The surface that this nanobody covered, on a DUF5069 domain-containing protein from Rubritalea, was made of helices and the loops beside them. The helices offered small hydrophobic side chains among polar and charged neighbours, and the loops added a lysine and a glutamate.

Here is the target: MAENITFPRSSKDEIDELPYFLRMCHKIRLRAVGELHQDYHKNLGKVLDLYTCQLLKIEYASLVEAIVTQGLDDQGALDWAYENGVKPESPQKDWWCSFARNLGFRDHLSERLADRKKTAGLAHRNDICSFFDFMDAEEGR

And here is the starting nanobody: QVQLVESGGGLVQPGRSLRLSCAASGYTLRLLDVAWYRQAPGKQRELVASIDIDDKTEYADSVKGRFTISRDNGKNTVYLQMNSLKPEDTAVYYCNVYGSSYWGQGTQVTVSS

Computed backbone of the complex, before any changes:
Amino acid sequence: MAENITFPRSSKDEIDELPYFLRMCHKIRLRAVGELHQDYHKNLGKVLDLYTCQLLKIEYASLVEAIVTQGLDDQGALDWAYENGVKPESPQKDWWCSFARNLGFRDHLSERLADRKKTAGLAHRNDICSFFDFMDAEEGR
Amino acid sequence: QVQLVESGGGLVQPGRSLRLSCAASGYTLRLLDVAWYRQAPGKQRELVASIDIDDKTEYADSVKGRFTISRDNGKNTVYLQMNSLKPEDTAVYYCNVYGSSYWGQGTQVTVSS
């Protein structure tokens, strides 16, 4: 990643005990003002963005519109998501959070994580066990 | 309330041109990847052209060199310029934004002599 860019906040940051939602919203805001690095553009609304929207039963494009036109902060975006979709509850919320935190660990994406670690020069980092870990490492956290 | 309105279709002879428009409300198209699809009777909807937020475009092989996707962010509108139309291009054309399950009514394009 080039210096002088603003990285999205960590995937591990939580609101209402949900990981990732804050990162998704941060990427939306950075993109809207032209400050999101081009490397992040391909996956907007995809993968963990999509999985988060599926949990909340909202559509990514609608969240983008709401955040941008209403100027929603993080709590406002979450309130919007609960009002327009669902507020997840245990135990399904717990299962989803475990899925998200462990994506890439002994699952169908483990090989891709290993390839991404290799390409990033992080193959020897045994503490990187998930894509959450990988994103943090890649972004200097 | 979200709304995608396709327009610009019609009946034309082979070799002619049409320009389709996709006007959006409830979406900010400059922040989204947008694509045109088409569906002929009895067939599955297929991707025709896409434009990402960096204005990078991709086209189905069957339309490459004849169709051009573009956007006008000031009008919140995406276009499909269709040149050298063939009978095989006959279909209902739809636009859609990535991250949305909403589909408009589409616009009929009929290429026939």

Every structure was predicted, and each substitution's effect was inferred from the computed quality of the interface, with nothing measured. Residues are numbered sequentially along each chain, without an antibody numbering scheme.

In the starting model, the nanobody's CDR1 laid L31 and L32 on the helices and paired D33 with the target's K46. CDR2 met the target's R31 and H41, while CDR3 reached its G45, K46 and the stretch from E59 to A61.

The first design carried S101T in CDR3, where serine had hydrogen-bonded to the target's E59 through both backbone and side chain. Predicted binding hardly moved, and the serine stayed. Threonine only grazed E59, and some neighbouring contacts shifted, suggesting that those hydrogen bonds were dispensable here.

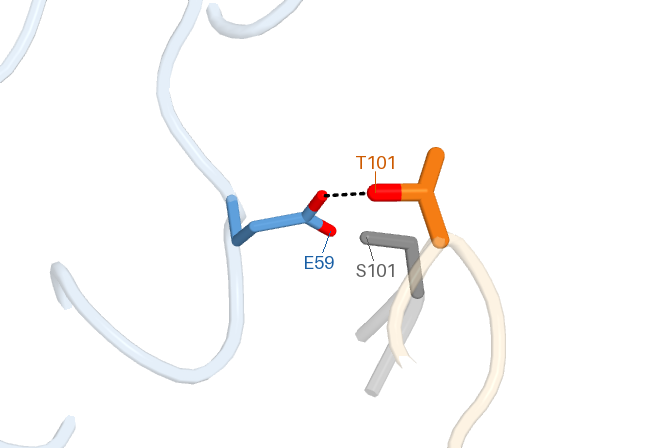
S101T beside the target's E59, with the old side chain in gray, the new one in orange and the target in blue. In every panel, a dashed line is a polar contact in that particular model; the discussion ignores those that don't recur across predictions.

Next door came Y102W, at a tyrosine that had only brushed the target's E59. The modelled interface held about level, so the substitution was left behind. Tryptophan was just as peripheral, probably with little to pack against. The binder's G99 lost its backbone hydrogen bonds to the target's Y60 and A61, at no evident cost.

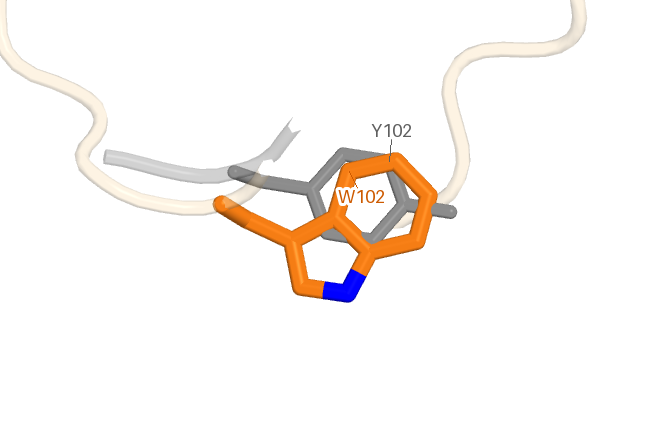
Y102W, with no target residue near enough to be drawn.

The third design combined L32Y, D54L and Y98F. The leucine had rested on the target's A61 and V64, the aspartate had hydrogen-bonded to its H41, and the tyrosine had lain against its G45 and K46. Together they were predicted to diminish binding greatly. No reliable pose emerged, so added bulk and lost polar groups could not be separated as causes.

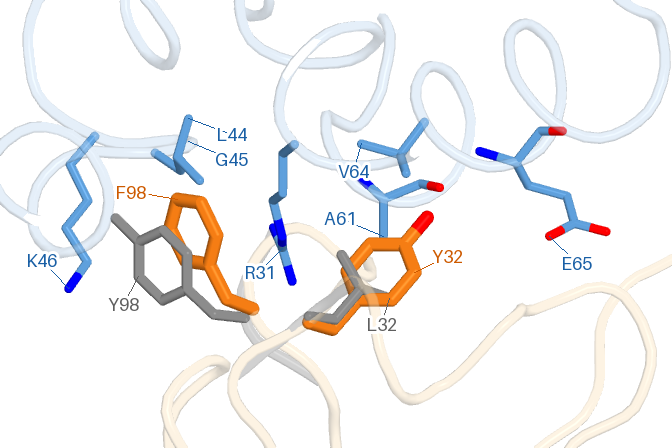
Y98F and L32Y laid onto the earlier pose, near the target's G45, K46, A61 and V64.

Another trio was L32D, G99L and S101E, changing that same leucine, the glycine bonded to the backbone of the target's Y60 and A61, and the serine at its E59. The modelled interface deteriorated sharply, and the nanobody could not be placed with confidence. Charge on a hydrophobic patch, crowding at a close backbone approach and repulsion between glutamates were all plausible reasons.

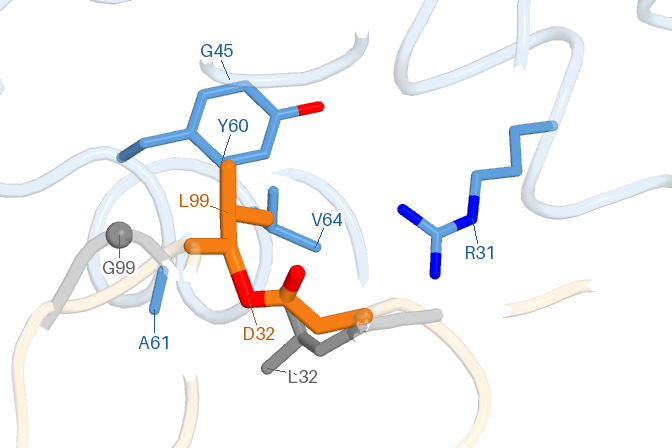
G99L and L32D laid onto the earlier pose, near the target's Y60, A61 and V64.

In CDR2, I53Y replaced an isoleucine that had leaned on the target's R31 and H41. This was predicted to diminish binding. Tyrosine kept both partners, but the binder's G99 lost its backbone bonds. The larger ring may have shifted the fit, though Y102W had shed those bonds harmlessly, so the contacts did not fully explain the result.

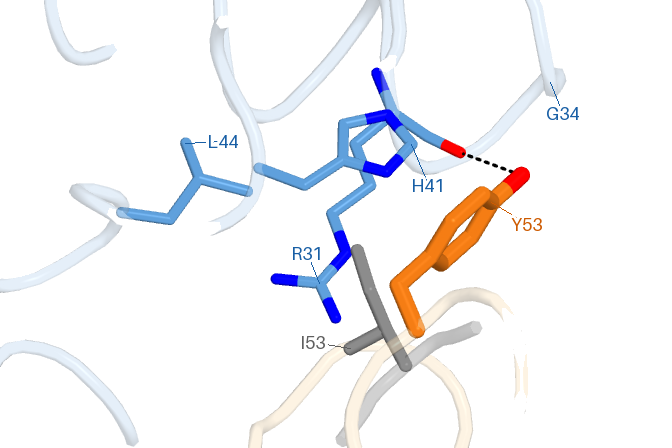
I53Y among the target's R31, G34, H41 and L44.

Still on the starting sequence, R30S shortened a CDR1 arginine that had hydrogen-bonded to the backbone of the target's A32. Expected binding was much the same, and arginine was retained. The serine bonded through its own backbone to the target's R31, an interaction that needed no long side chain and may have compensated.

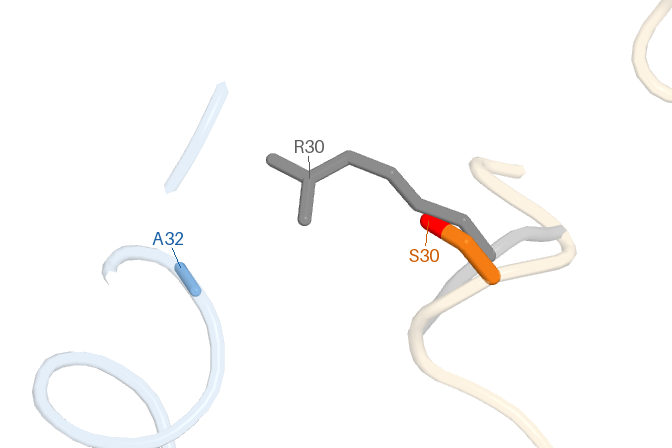
R30S beside the target's A32.

Then came T28I, also in CDR1, where threonine had made backbone and side-chain hydrogen bonds to the target's E65. The modelled interface improved, making this the best design so far. Isoleucine gave up those bonds and nestled against the target's E65 and V68. Nearby, the binder's Y27 gained a hydrogen bond to the target's E59, and L32 traded the target's V64 for Y60, while L31 let go of the target's V68 and Y98 of its G45. A hydrophobic side chain probably suited this spot because glutamate's carbon stem and a neighbouring valine can form one nonpolar surface.

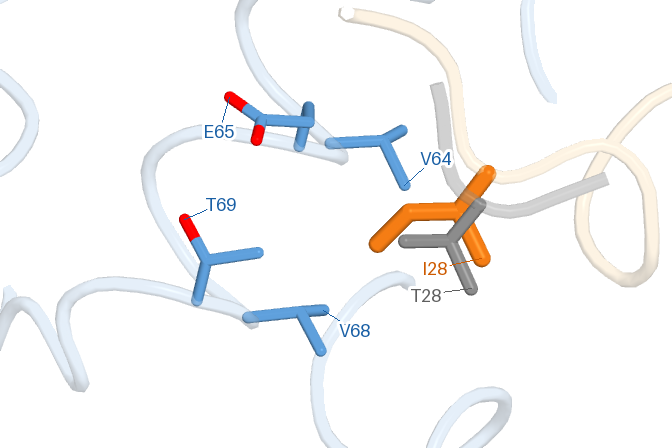
T28I against the target's V64, E65, V68 and T69.

With I28 carried forward, L32F put a ring in place of the leucine that now sat on the target's Y60 and A61. Predicted binding fell steeply. There was no trustworthy pose to inspect, but phenylalanine may have been too large or too rigid for the space.

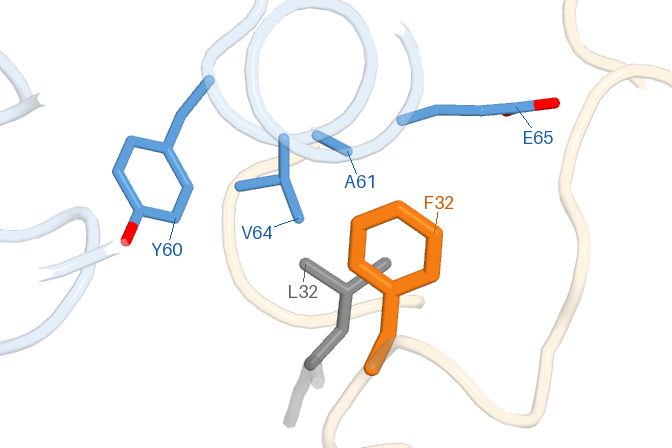
L32F with the target's Y60, A61, V64 and E65.

L32Y, this time alone, changed the same contact with the target's Y60 and A61. It too was predicted to diminish binding greatly, and left the docking uncertain. Adding a hydroxyl apparently did nothing to make a ring fit.

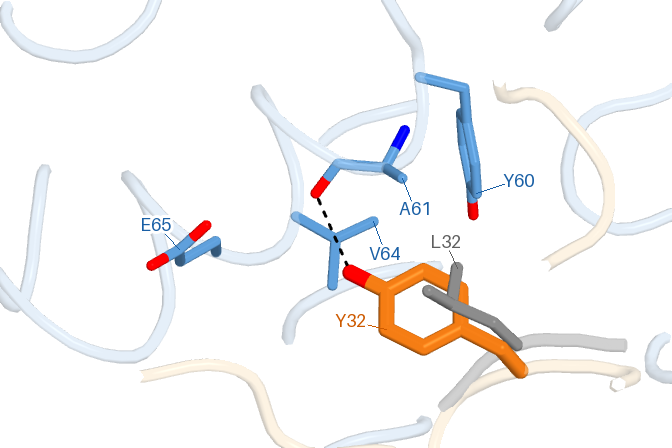
L32Y with the target's Y60, A61, V64 and E65.

L32G removed the side chain facing the target's Y60 and A61 altogether. Again the modelled interface deteriorated severely, with no dependable pose. Glycine probably left a gap and loosened the loop. With larger and smaller residues both faring badly, the site appeared to need something close to leucine's size and shape.

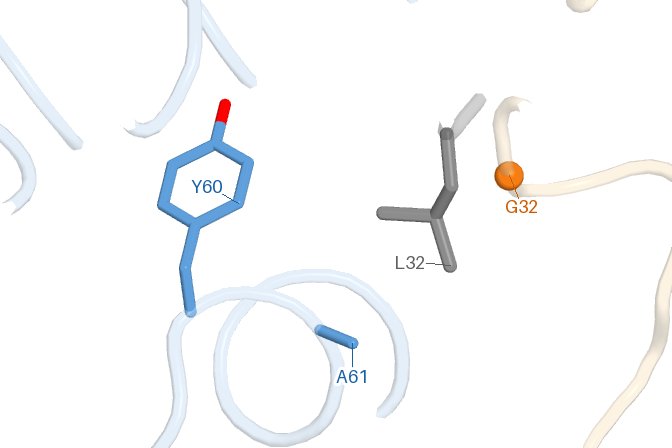
L32G beside the target's Y60 and A61.

The next design changed all three CDRs, with V27's position altered by Y27V, alongside K56S and Y98W. Y27 had touched the target's A61 and hydrogen-bonded to its E59, K56 had no lasting partner, and Y98 had rested on the target's K46. The combination was predicted to boost binding greatly, and it became the best design so far. Tryptophan covered the target's G45 and K46 and hydrogen-bonded to the G45 backbone, while the binder's G99 again made its backbone bonds to the target's Y60 and A61. Valine only skimmed the target, and serine stayed clear. The indole, with its broad face and NH donor, offered an attractive explanation, although none of the three substitutions was tested alone.

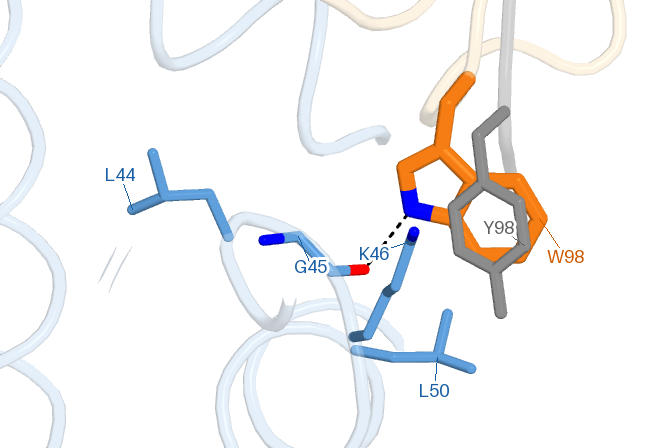
Y98W among the target's L44, G45, K46 and L50.

On that new background, G26E replaced a CDR1 glycine lying just within reach of the target's E65. The modelled interface deteriorated. Glutamate made equally little contact, so the contacts gave no clear cause, though two acidic groups can repel without touching.

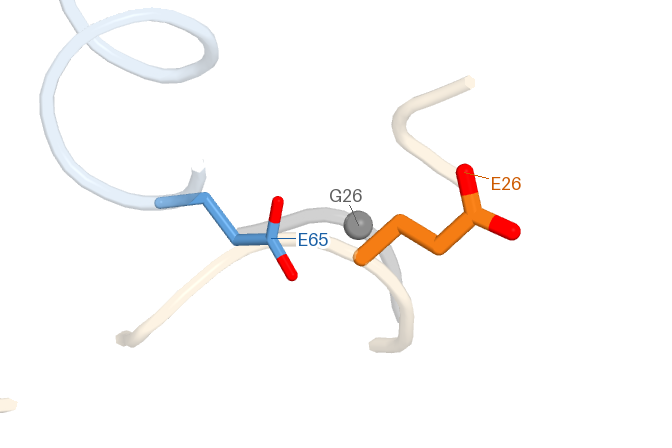
G26E near the target's E65.

I28L, L31E and D54T followed as a set. The isoleucine had covered the target's E65 and V68, the leucine had sat among its R31, A32 and V64, and the aspartate had bonded to its H41. A large loss of binding was predicted, and no convincing pose remained. Burying a glutamate against alanine and valine seemed a likely cost, but the other two substitutions could have contributed.

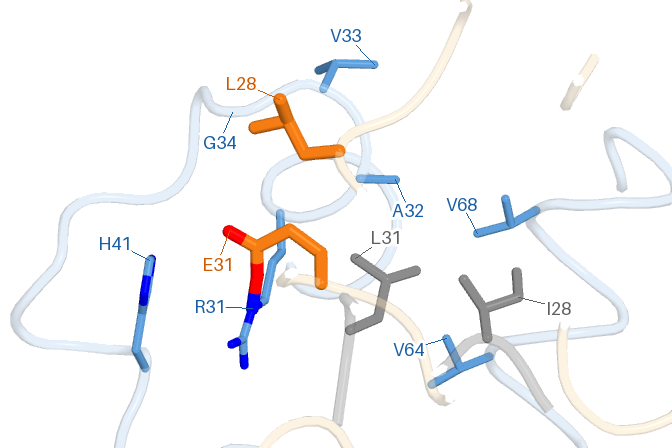
L31E and I28L near the target's R31, A32, V64 and V68.

Another design joined two reversions, V27Y and I28T, with D52N in CDR2. The valine had lightly touched the target's A61 and E65, the isoleucine had lain on its E65 and V68, and the aspartate had no consistent target contact. The modelled interface deteriorated markedly. Tyrosine returned to the target's A61, and threonine recovered its bonds to the target's E65. That agreed with the earlier preference for packing at binder position 28, without isolating it, and showed that keeping W98 was not enough to preserve the gain.

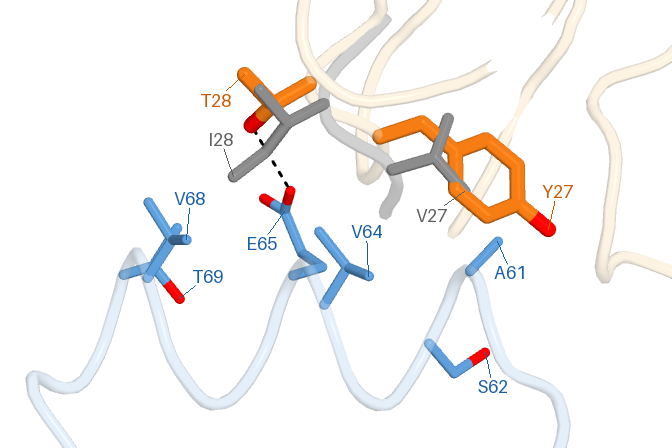
I28T and V27Y beside the target's A61, E65 and V68.

R30H, D33N and S101T were also tried together. The arginine had bonded to the target's R31 and A32, despite the like charge of R31, the aspartate had formed a salt bridge with its K46, and the serine had bonded to its E59. These substitutions were predicted to diminish binding substantially. Histidine kept only the backbone bond to the target's R31, threonine kept both bonds to its E59, and asparagine scarcely reached its K46. Since R30S and S101T had each been neutral earlier, the lost salt bridge was the leading suspect, though an unproven one.

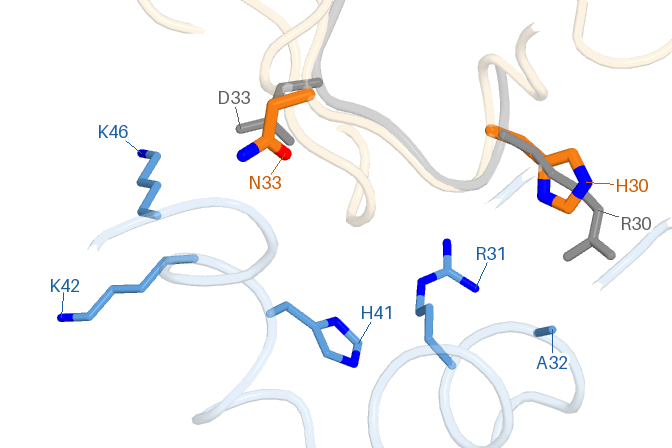
R30H and D33N near the target's R31, A32 and K46.

L32M, D54A and S101Y altered the leucine on the target's Y60 and A61, the aspartate at its H41 and the serine at its E59. Computed binding dropped far below that of the best design so far, and the pose was unresolved. Methionine may have failed to mimic leucine's branched shape, but a lost hydrogen bond or the bulky tyrosine could equally have been responsible.

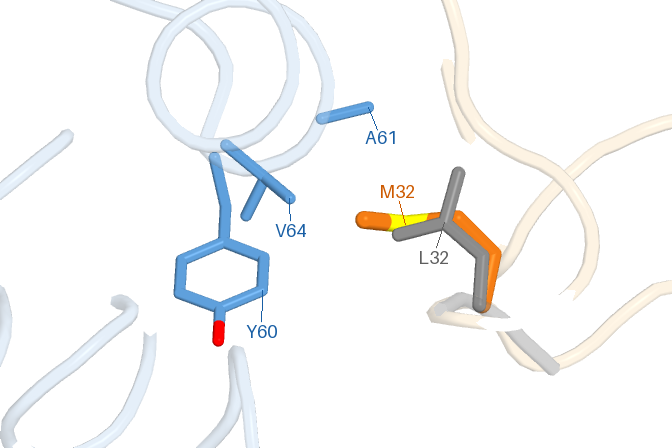
L32M beside the target's Y60, A61 and V64.

The best design overall therefore carried Y27V, T28I, K56S and Y98W. Its interface was modelled with confidence, and it was predicted to bind far better than the start.

Its sequence was: QVQLVESGGGLVQPGRSLRLSCAASGVILRLLDVAWYRQAPGKQRELVASIDIDDSTEYADSVKGRFTISRDNGKNTVYLQMNSLKPEDTAVYYCNVWGSSYWGQGTQVTVSS

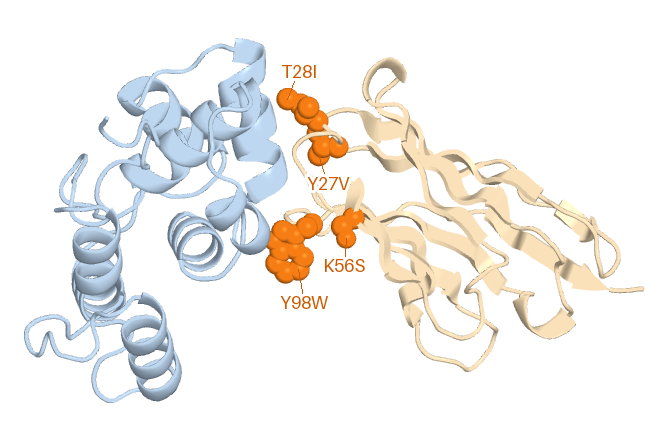
The final complex, with the target in pale blue, the binder in pale orange and the side chains changed from the start as orange spheres.

So what did this target want from a binder? The predictions favored branched hydrophobic side chains in CDR1: I28 on the target's E65 and V68, L31 on its R31, A32 and V64, and L32 on its Y60 and A61. Single substitutions supported the choices at 28 and 32 most directly. Around that core, the favored design paired D33 with the target's K46, set I53 and D54 against its H41, laid W98 over its G45 and K46, and brought G99 close enough for backbone bonds. The evidence for L31, D33, D54, W98 and G99 came from combined substitutions and was less certain.

Binder positions 30, 101 and 102 each tolerated a substitution. The predictions argued against rings or glycine at 32, tyrosine at 53 and glutamate at 26, and more tentatively against putting charge into the hydrophobic core or removing it from position 33.